# Mutating a minibinder against a Paenibacillus DUF3219 domain-containing protein

The target is a DUF3219 domain-containing protein from Paenibacillus.

Target sequence: MTHSDTPVLIRLGDLEIQATQYEDKLFSPSGNSSEPERKWISFDFVITGGQEYHDVTTLLYHPTVEVQVPDRQLQFQAAVHNYFTSVPRLEKDSDTVDVHLELIETIPSNG

Starting binder sequence: NLSEEERMRNIRIRLEITVQHLRNLFRRLYRLIEEGASDEEFDRIVDIMEDVFDEAEHFFRRNGMTVQLRILRAYRRYFYSLVREYRRRRQ

This is the structural model for those sequences.
Amino acid sequence: MTHSDTPVLIRLGDLEIQATQYEDKLFSPSGNSSEPERKWISFDFVITGGQEYHDVTTLLYHPTVEVQVPDRQLQFQAAVHNYFTSVPRLEKDSDTVDVHLELIETIPSNG
Amino acid sequence: NLSEEERMRNIRIRLEITVQHLRNLFRRLYRLIEEGASDEEFDRIVDIMEDVFDEAEHFFRRNGMTVQLRILRAYRRYFYSLVREYRRRRQ
């Protein structure tokens, strides 16, 4: 389990995010040895209410997203595990949104 | 692939994201209509909303969410009525 108090660069697809409260770990489903461990990341970030909010939000509609965390040498396909924002009102492009996002690694189906 | 529990969690969260996104876009649209936005700003929001409705429809249909799909389509019709009325006034 890794936790960082300094900003961390995260790439979600083509988007670059400066994250805070960054944490990563390996997730092991309920101790079942038949399931591989999965990467999990958790982080906070701030975006503006205009194009940035729309770009991030529409990316999360997809069942998976490519995640890169260069400082941690991580790259994996992930699904949204948790998401919430601290500001429910976005009326202007200049409004800001605090976002919490958790992503968990997906493993391709083998049939 | 995700466990069944993880899959259901993922779908619930994506539904919440979609609903919140549409609510924020309608709020933005209302503000633009009320204040009288530039044609460029209004058209940009309309384009974004069309994309969001398309993505939400695919998501709901793919996952058998028929109640949500019916509600979405009602909101989409309302959205178009707002756009038509605003453009008619601005002619």

Every structure and effect described here is a computed prediction, with no laboratory measurement behind it.

## Trial 1: Q to R at position 20, R to M at position 27

Changing Q to R at position 20 and R to M at position 27, both in the binder's first helix, is computed to be unfavorable. Originally, Q20 grazes the target's Y53, Y83, T85 and V87, while R27 rests against its E91. The mutant cannot be placed reliably on the target, so there are no new contacts to compare, and neither mutation can be singled out. The starting design remains the current lead.

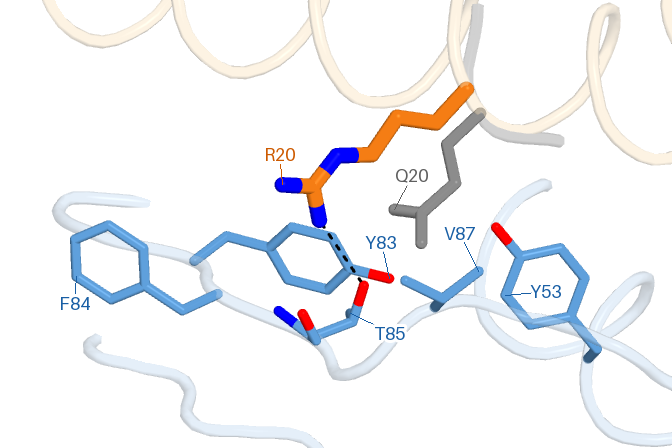
Q to R at binder position 20 near target Y53, Y83, T85 and V87, with the old side chain gray, the new one orange and target residues blue. Only one of the repeated predictions is pictured each time, with dashes for its possible hydrogen bonds; only those that persist from model to model count as bonds in the text.

## Trial 2: N to Q at position 10, R to L at position 28

With N to Q at position 10 and R to L at position 28, predicted binding is reduced. In the first helix, binder N10 hydrogen bonds to the backbone of target V80. Binder R28 hydrogen bonds to the target's G49 backbone, lies against L90 and E91, and forms a salt bridge with D93.

Leucine's side chain can make neither polar interaction, which may matter, but the mutant's placement is uncertain and the two effects cannot be separated. Both mutations are dropped.

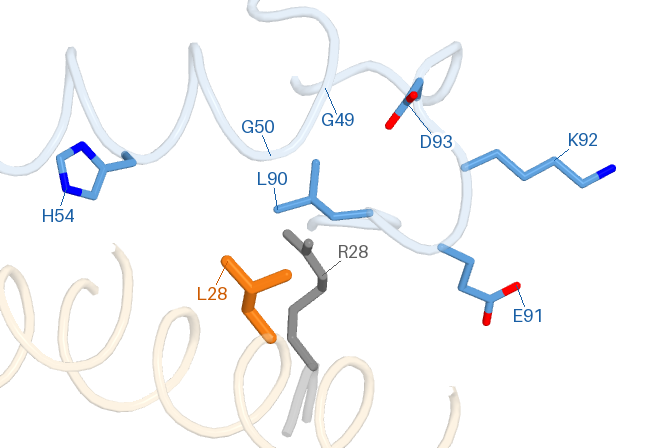
R to L at binder position 28, with target G49, L90, E91 and D93.

## Trial 3: R to K at position 28

R to K at position 28 leaves predicted binding essentially unchanged. Lysine keeps the hydrogen bond to the target's G49 backbone and the salt bridge with D93, but gives up the packing on L90 and E91. A long, positively charged side chain appears sufficient here. The current lead keeps arginine.

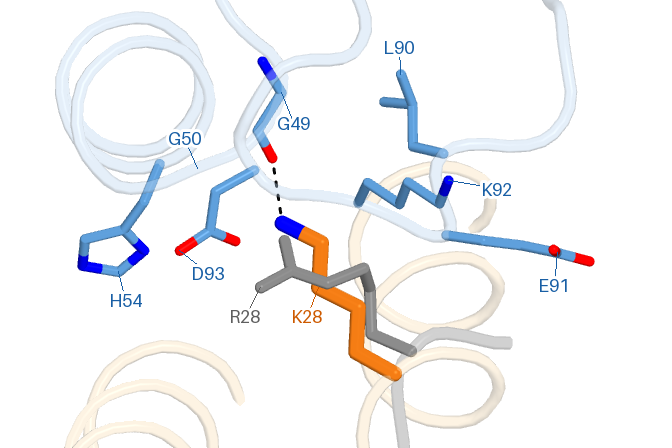
R to K at binder position 28, with target G49, L90, E91 and D93.

## Trial 4: I to W at position 48

I to W at position 48, in the second helix, is computed to be strongly favorable. Isoleucine packs against target H54 alone, whereas tryptophan covers G50, Q51 and H54. Two hydrogen bonds also appear, from binder H21 to target T57 and from binder D51 to target H54.

The broad indole ring probably fills space that isoleucine leaves open and helps its neighbors settle against the target helix. This design becomes the current lead.

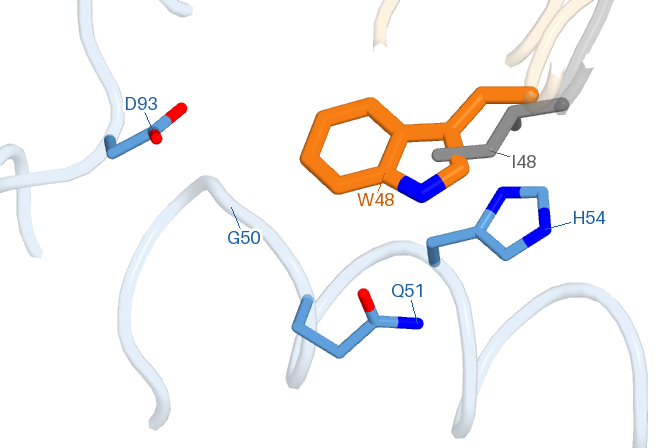
I to W at binder position 48, with target G50, Q51 and H54.

## Trial 5: W to R at position 48

Predicted binding is reduced by W to R at position 48. Arginine still lies against target G50 and H54 and adds a salt bridge with D93, but loses Q51. An exposed charge pair on a flexible side chain seems a poor exchange for a rigid aromatic surface. Tryptophan stays.

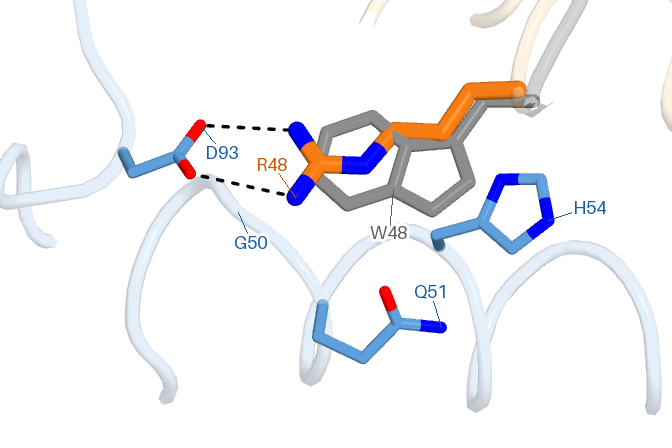
W to R at binder position 48, with target G50, Q51, H54 and D93.

## Trial 6: R to K at position 62

R to K at position 62 is computed to be about neutral. Arginine, in the second helix, only brushes target P63, and lysine makes no lasting contact. There is apparently little to lose at this edge of the interface, and the current lead stands.

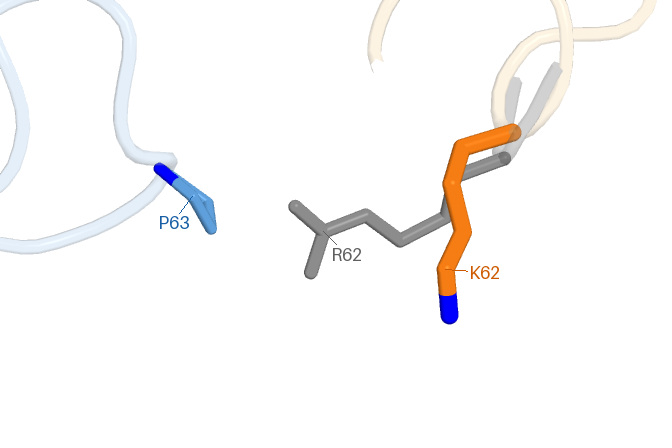
R to K at binder position 62, with target P63.

## Trial 7: N to S at position 10

After N to S at position 10, predicted binding is improved. Serine loses asparagine's hydrogen bond to the target's V80 backbone and sits only loosely by A79 and V80. Farther along the helix, binder N24 gains a hydrogen bond to the backbone of target L90.

The local contacts do not explain the gain, though a smaller side chain may let the helix seat better. The current lead now carries S10 and W48.

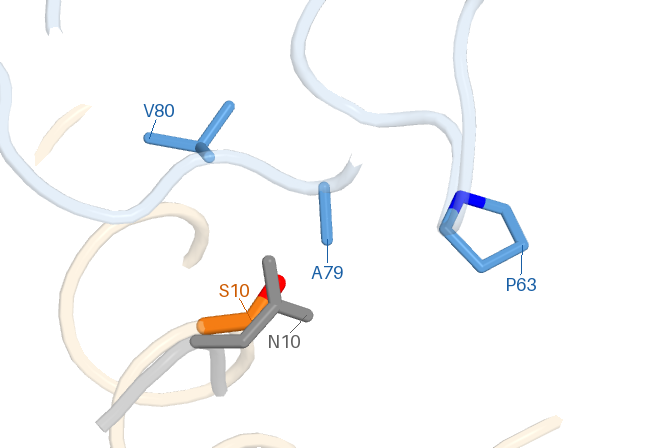
N to S at binder position 10, with target A79 and V80.

## Trial 8: H to A at position 21

H to A at position 21 is computed to be unfavorable. This first-helix histidine packs against target Y53, H54 and T57 and hydrogen bonds to T57 and Y61. Alanine scarcely reaches these residues, and binder T18 also loses its packing on target Y61. The site seems to need a side chain that both fills space and offers polar atoms, so histidine is retained.

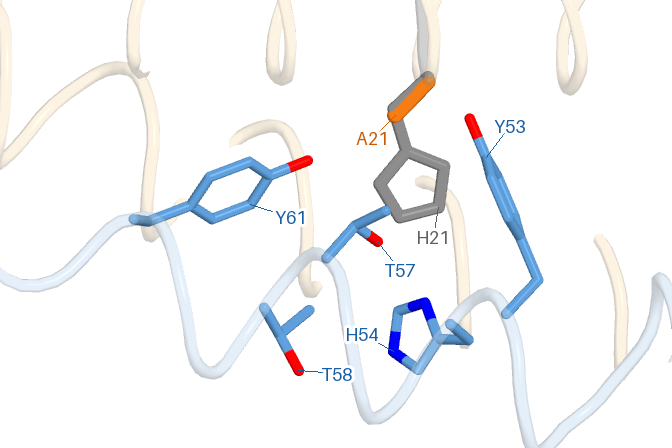
H to A at binder position 21, with target Y53, H54, T57 and Y61.

## Trial 9: T to A at position 18

Predicted binding is about the same with T to A at position 18. Both residues pack against target Y61 from the first helix. A methyl group seems enough for this contact, suggesting that threonine's hydroxyl adds little. The current lead keeps T18.

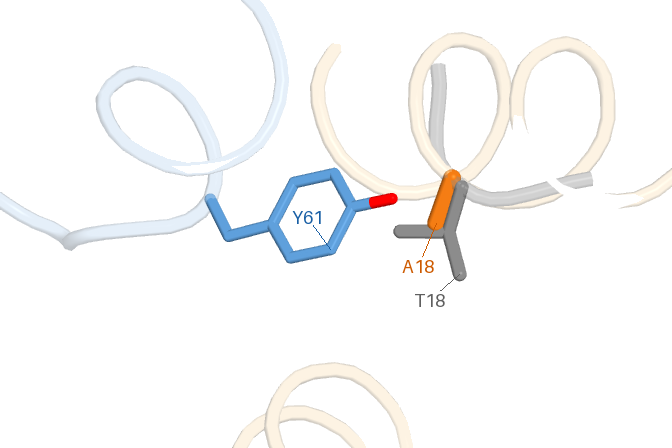
T to A at binder position 18, with target Y61.

## Trial 10: V to H at position 52

V to H at position 52, in the second helix, reduces predicted binding. Like valine, histidine packs against target Y61, and it adds a hydrogen bond to that residue. Elsewhere, three binder residues lose packing: L2 on target T106, I13 on target H81 and T18 on target Y61.

The larger, polar ring may shift the binder, costing more than its hydrogen bond returns. The mutation is not kept.

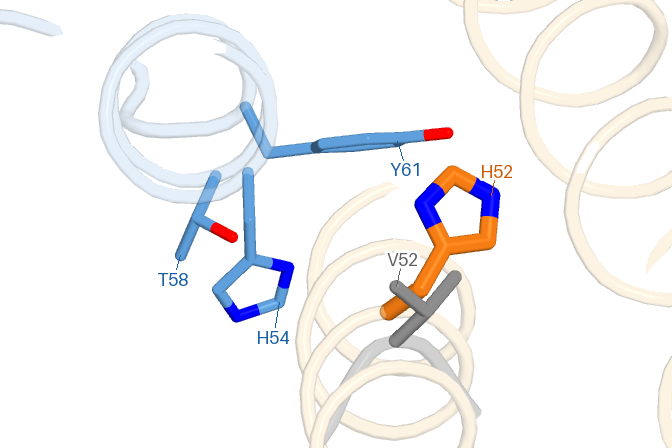
V to H at binder position 52, with target H54, T58 and Y61.

## Trial 11: V to S at position 52

The computed effect of V to S at position 52 is unfavorable. Valine's packing on target Y61 gives way to glancing contacts with H54, T58 and Y61. Binder R14 gains packing on target H62, but binder I13 leaves target H81, and binder N24 loses its bond to the target's L90 backbone.

Since larger and smaller polar residues both do worse, this position likely prefers a compact hydrophobic group. Valine remains.

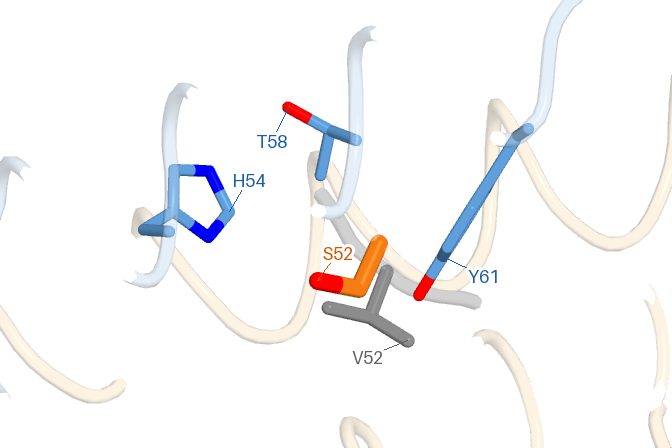
V to S at binder position 52, with target H54, T58 and Y61.

## Trial 12: I to A at position 17, Q to Y at position 20

Combining I to A at position 17 with Q to Y at position 20 is computed to be strongly unfavorable. From the first helix, I17 packs against target T57, L60, Y61 and Y83, and alanine keeps only Y83. Tyrosine at 20, like glutamine, makes only faint contacts around target Y53. Binder R14 gains contacts with target L60, but binder H21 and V52 both lose their hold on target Y61.

Emptying a largely hydrophobic site is a plausible cause, although the pairing prevents a firm attribution. Neither mutation is kept.

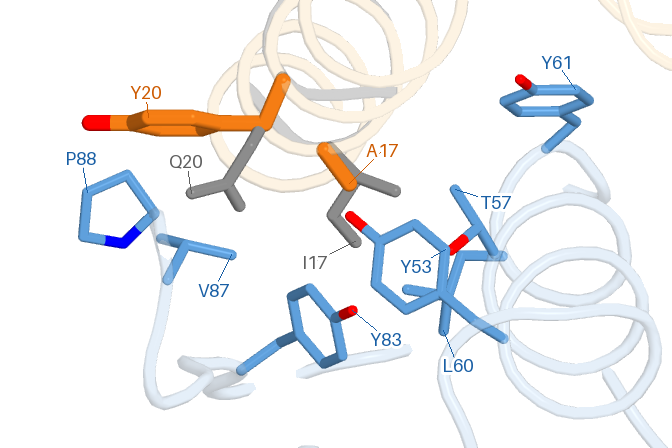
I to A at binder position 17 and Q to Y at 20, with target Y53, T57, L60, Y61 and Y83.

## Trial 13: R to N at position 27

R to N at position 27 has little effect on predicted binding. In the current lead, arginine packs against target R89, bringing two positive charges together. Asparagine makes no persistent contact. Lost packing and relieved repulsion may cancel, or both may be minor. R27 stays.

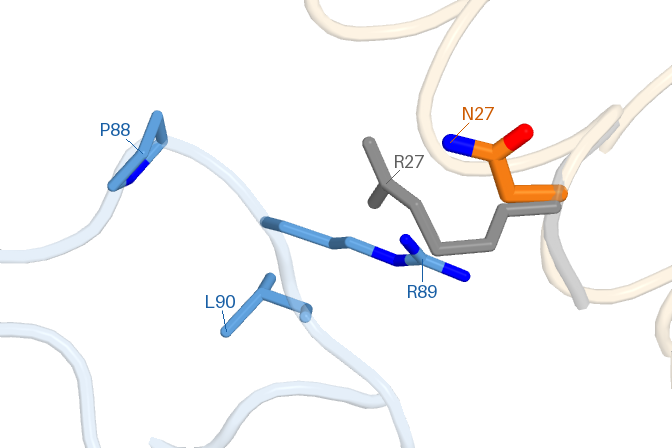
R to N at binder position 27, with target P88, R89 and L90.

## Trial 14: R to K at position 31

With R to K at position 31, predicted binding is essentially unchanged. Either side chain reaches from the first helix to form a salt bridge with target E91, so this loop residue appears to accept either positive group. The current lead retains arginine.

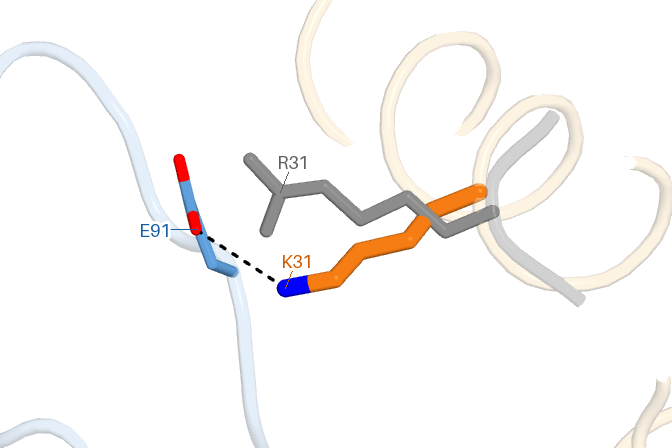
R to K at binder position 31, with target E91.

## Trial 15: D to W at position 51, A to P at position 56

D to W at position 51 plus A to P at position 56, both in the second helix, is computed to be unfavorable. Aspartate packs against and hydrogen bonds to target H54, while tryptophan lies on T58 instead. Proline, like alanine, only skims target Y61. Among other shifts, binder E6 trades its salt bridge with target R38 for a hydrogen bond to H81, and binder I17 loses packing on target Y61.

Proline lacks the backbone NH that a helix needs, so distortion, the lost H54 bond or both could be responsible. The pair is discarded.

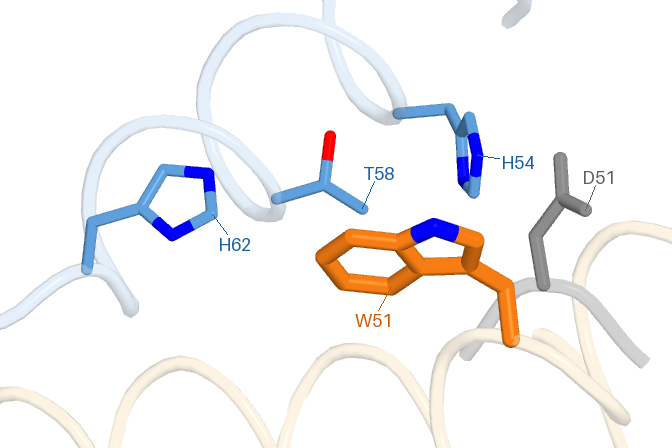
D to W at binder position 51, with target H54, T58 and H62.

## Trial 16: E to L at position 6, E to L at position 55

E to L at position 6 together with E to L at position 55 improves predicted binding. In the first helix, L6 replaces a salt bridge to target R38 with packing on R38 and I104. In the second, L55 keeps glutamate's contact with target Y61 and adds T58.

The binder's N-terminal end also rearranges. It releases target T106 and I107, binder L2 moves onto target P29, and binder S3 and R9 gain hydrogen bonds to target R38 and H81, respectively.

Leucine probably covers these partly nonpolar surfaces without the cost of stripping water from a charge, though each mutation's share is unknown. Both join the current lead.

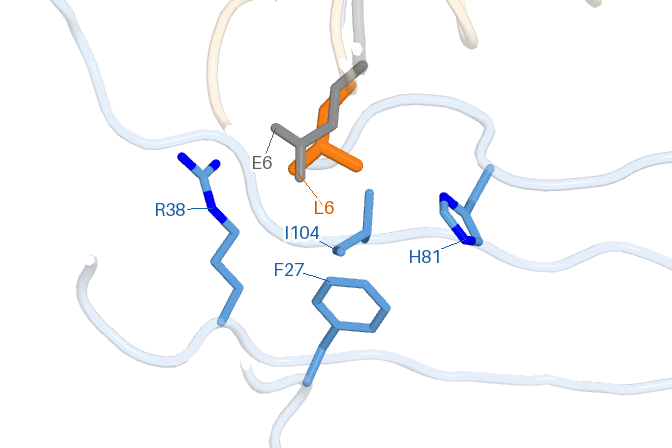
E to L at binder position 6, with target F27, R38, H81 and I104.

## Trial 17: R to K at position 44

R to K at position 44 is computed to be roughly neutral. From the second helix, lysine preserves arginine's salt bridge with target D93, which suggests either positive group serves. Binder R28 loses its hydrogen bond to the target's G49 backbone, without evident cost. The current lead stands.

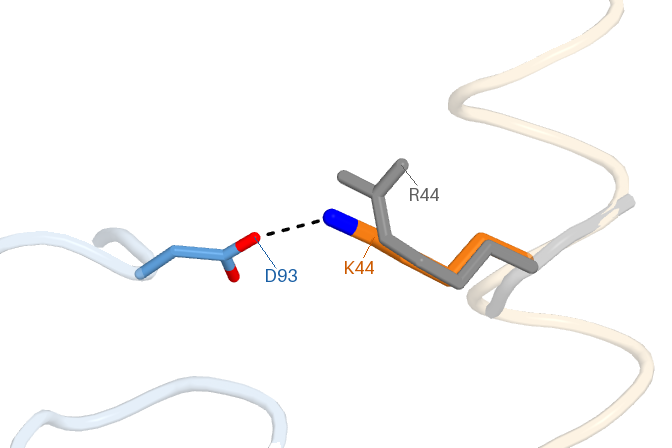
R to K at binder position 44, with target D93.

## The final design

The best design carries E to L at position 6, N to S at position 10, I to W at position 48 and E to L at position 55. Its predicted binding is greatly improved over the start, and its interface is modelled with confidence.

Final binder sequence: NLSEELRMRSIRIRLEITVQHLRNLFRRLYRLIEEGASDEEFDRIVDWMEDVFDLAEHFFRRNGMTVQLRILRAYRRYFYSLVREYRRRRQ

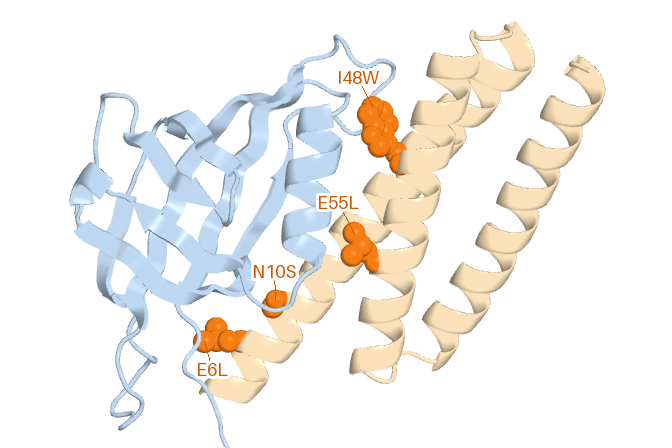
The whole final complex, with the target pale blue, the binder pale orange and side chains that differ from the start as orange spheres.

## What this target wants from a binder

The predictions favor close coverage of the target surface from G50 to Y61. That means a broad aromatic ring at binder position 48, a hydrogen-bonding histidine at 21 and a compact hydrophobic residue at 52. Binder I17 and D51 also look worth keeping, though each is changed only as part of a pair.

Around this core, the predictions favor small serine at binder position 10 and leucines at 6 and 55, judged together. Binder positions 28, 31 and 44 face the target's acidic E91 and D93, and each accepts arginine or lysine. Positions 18, 27 and 62 tolerate the smaller residues tried.

The computed results argue against trading tryptophan for arginine at 48, shrinking 21 or placing polar residues at 52, and, less certainly, against alanine at 17 or proline in the second helix. On this target, an added hydrogen bond or salt bridge is not predicted to pay when it comes at the expense of good packing.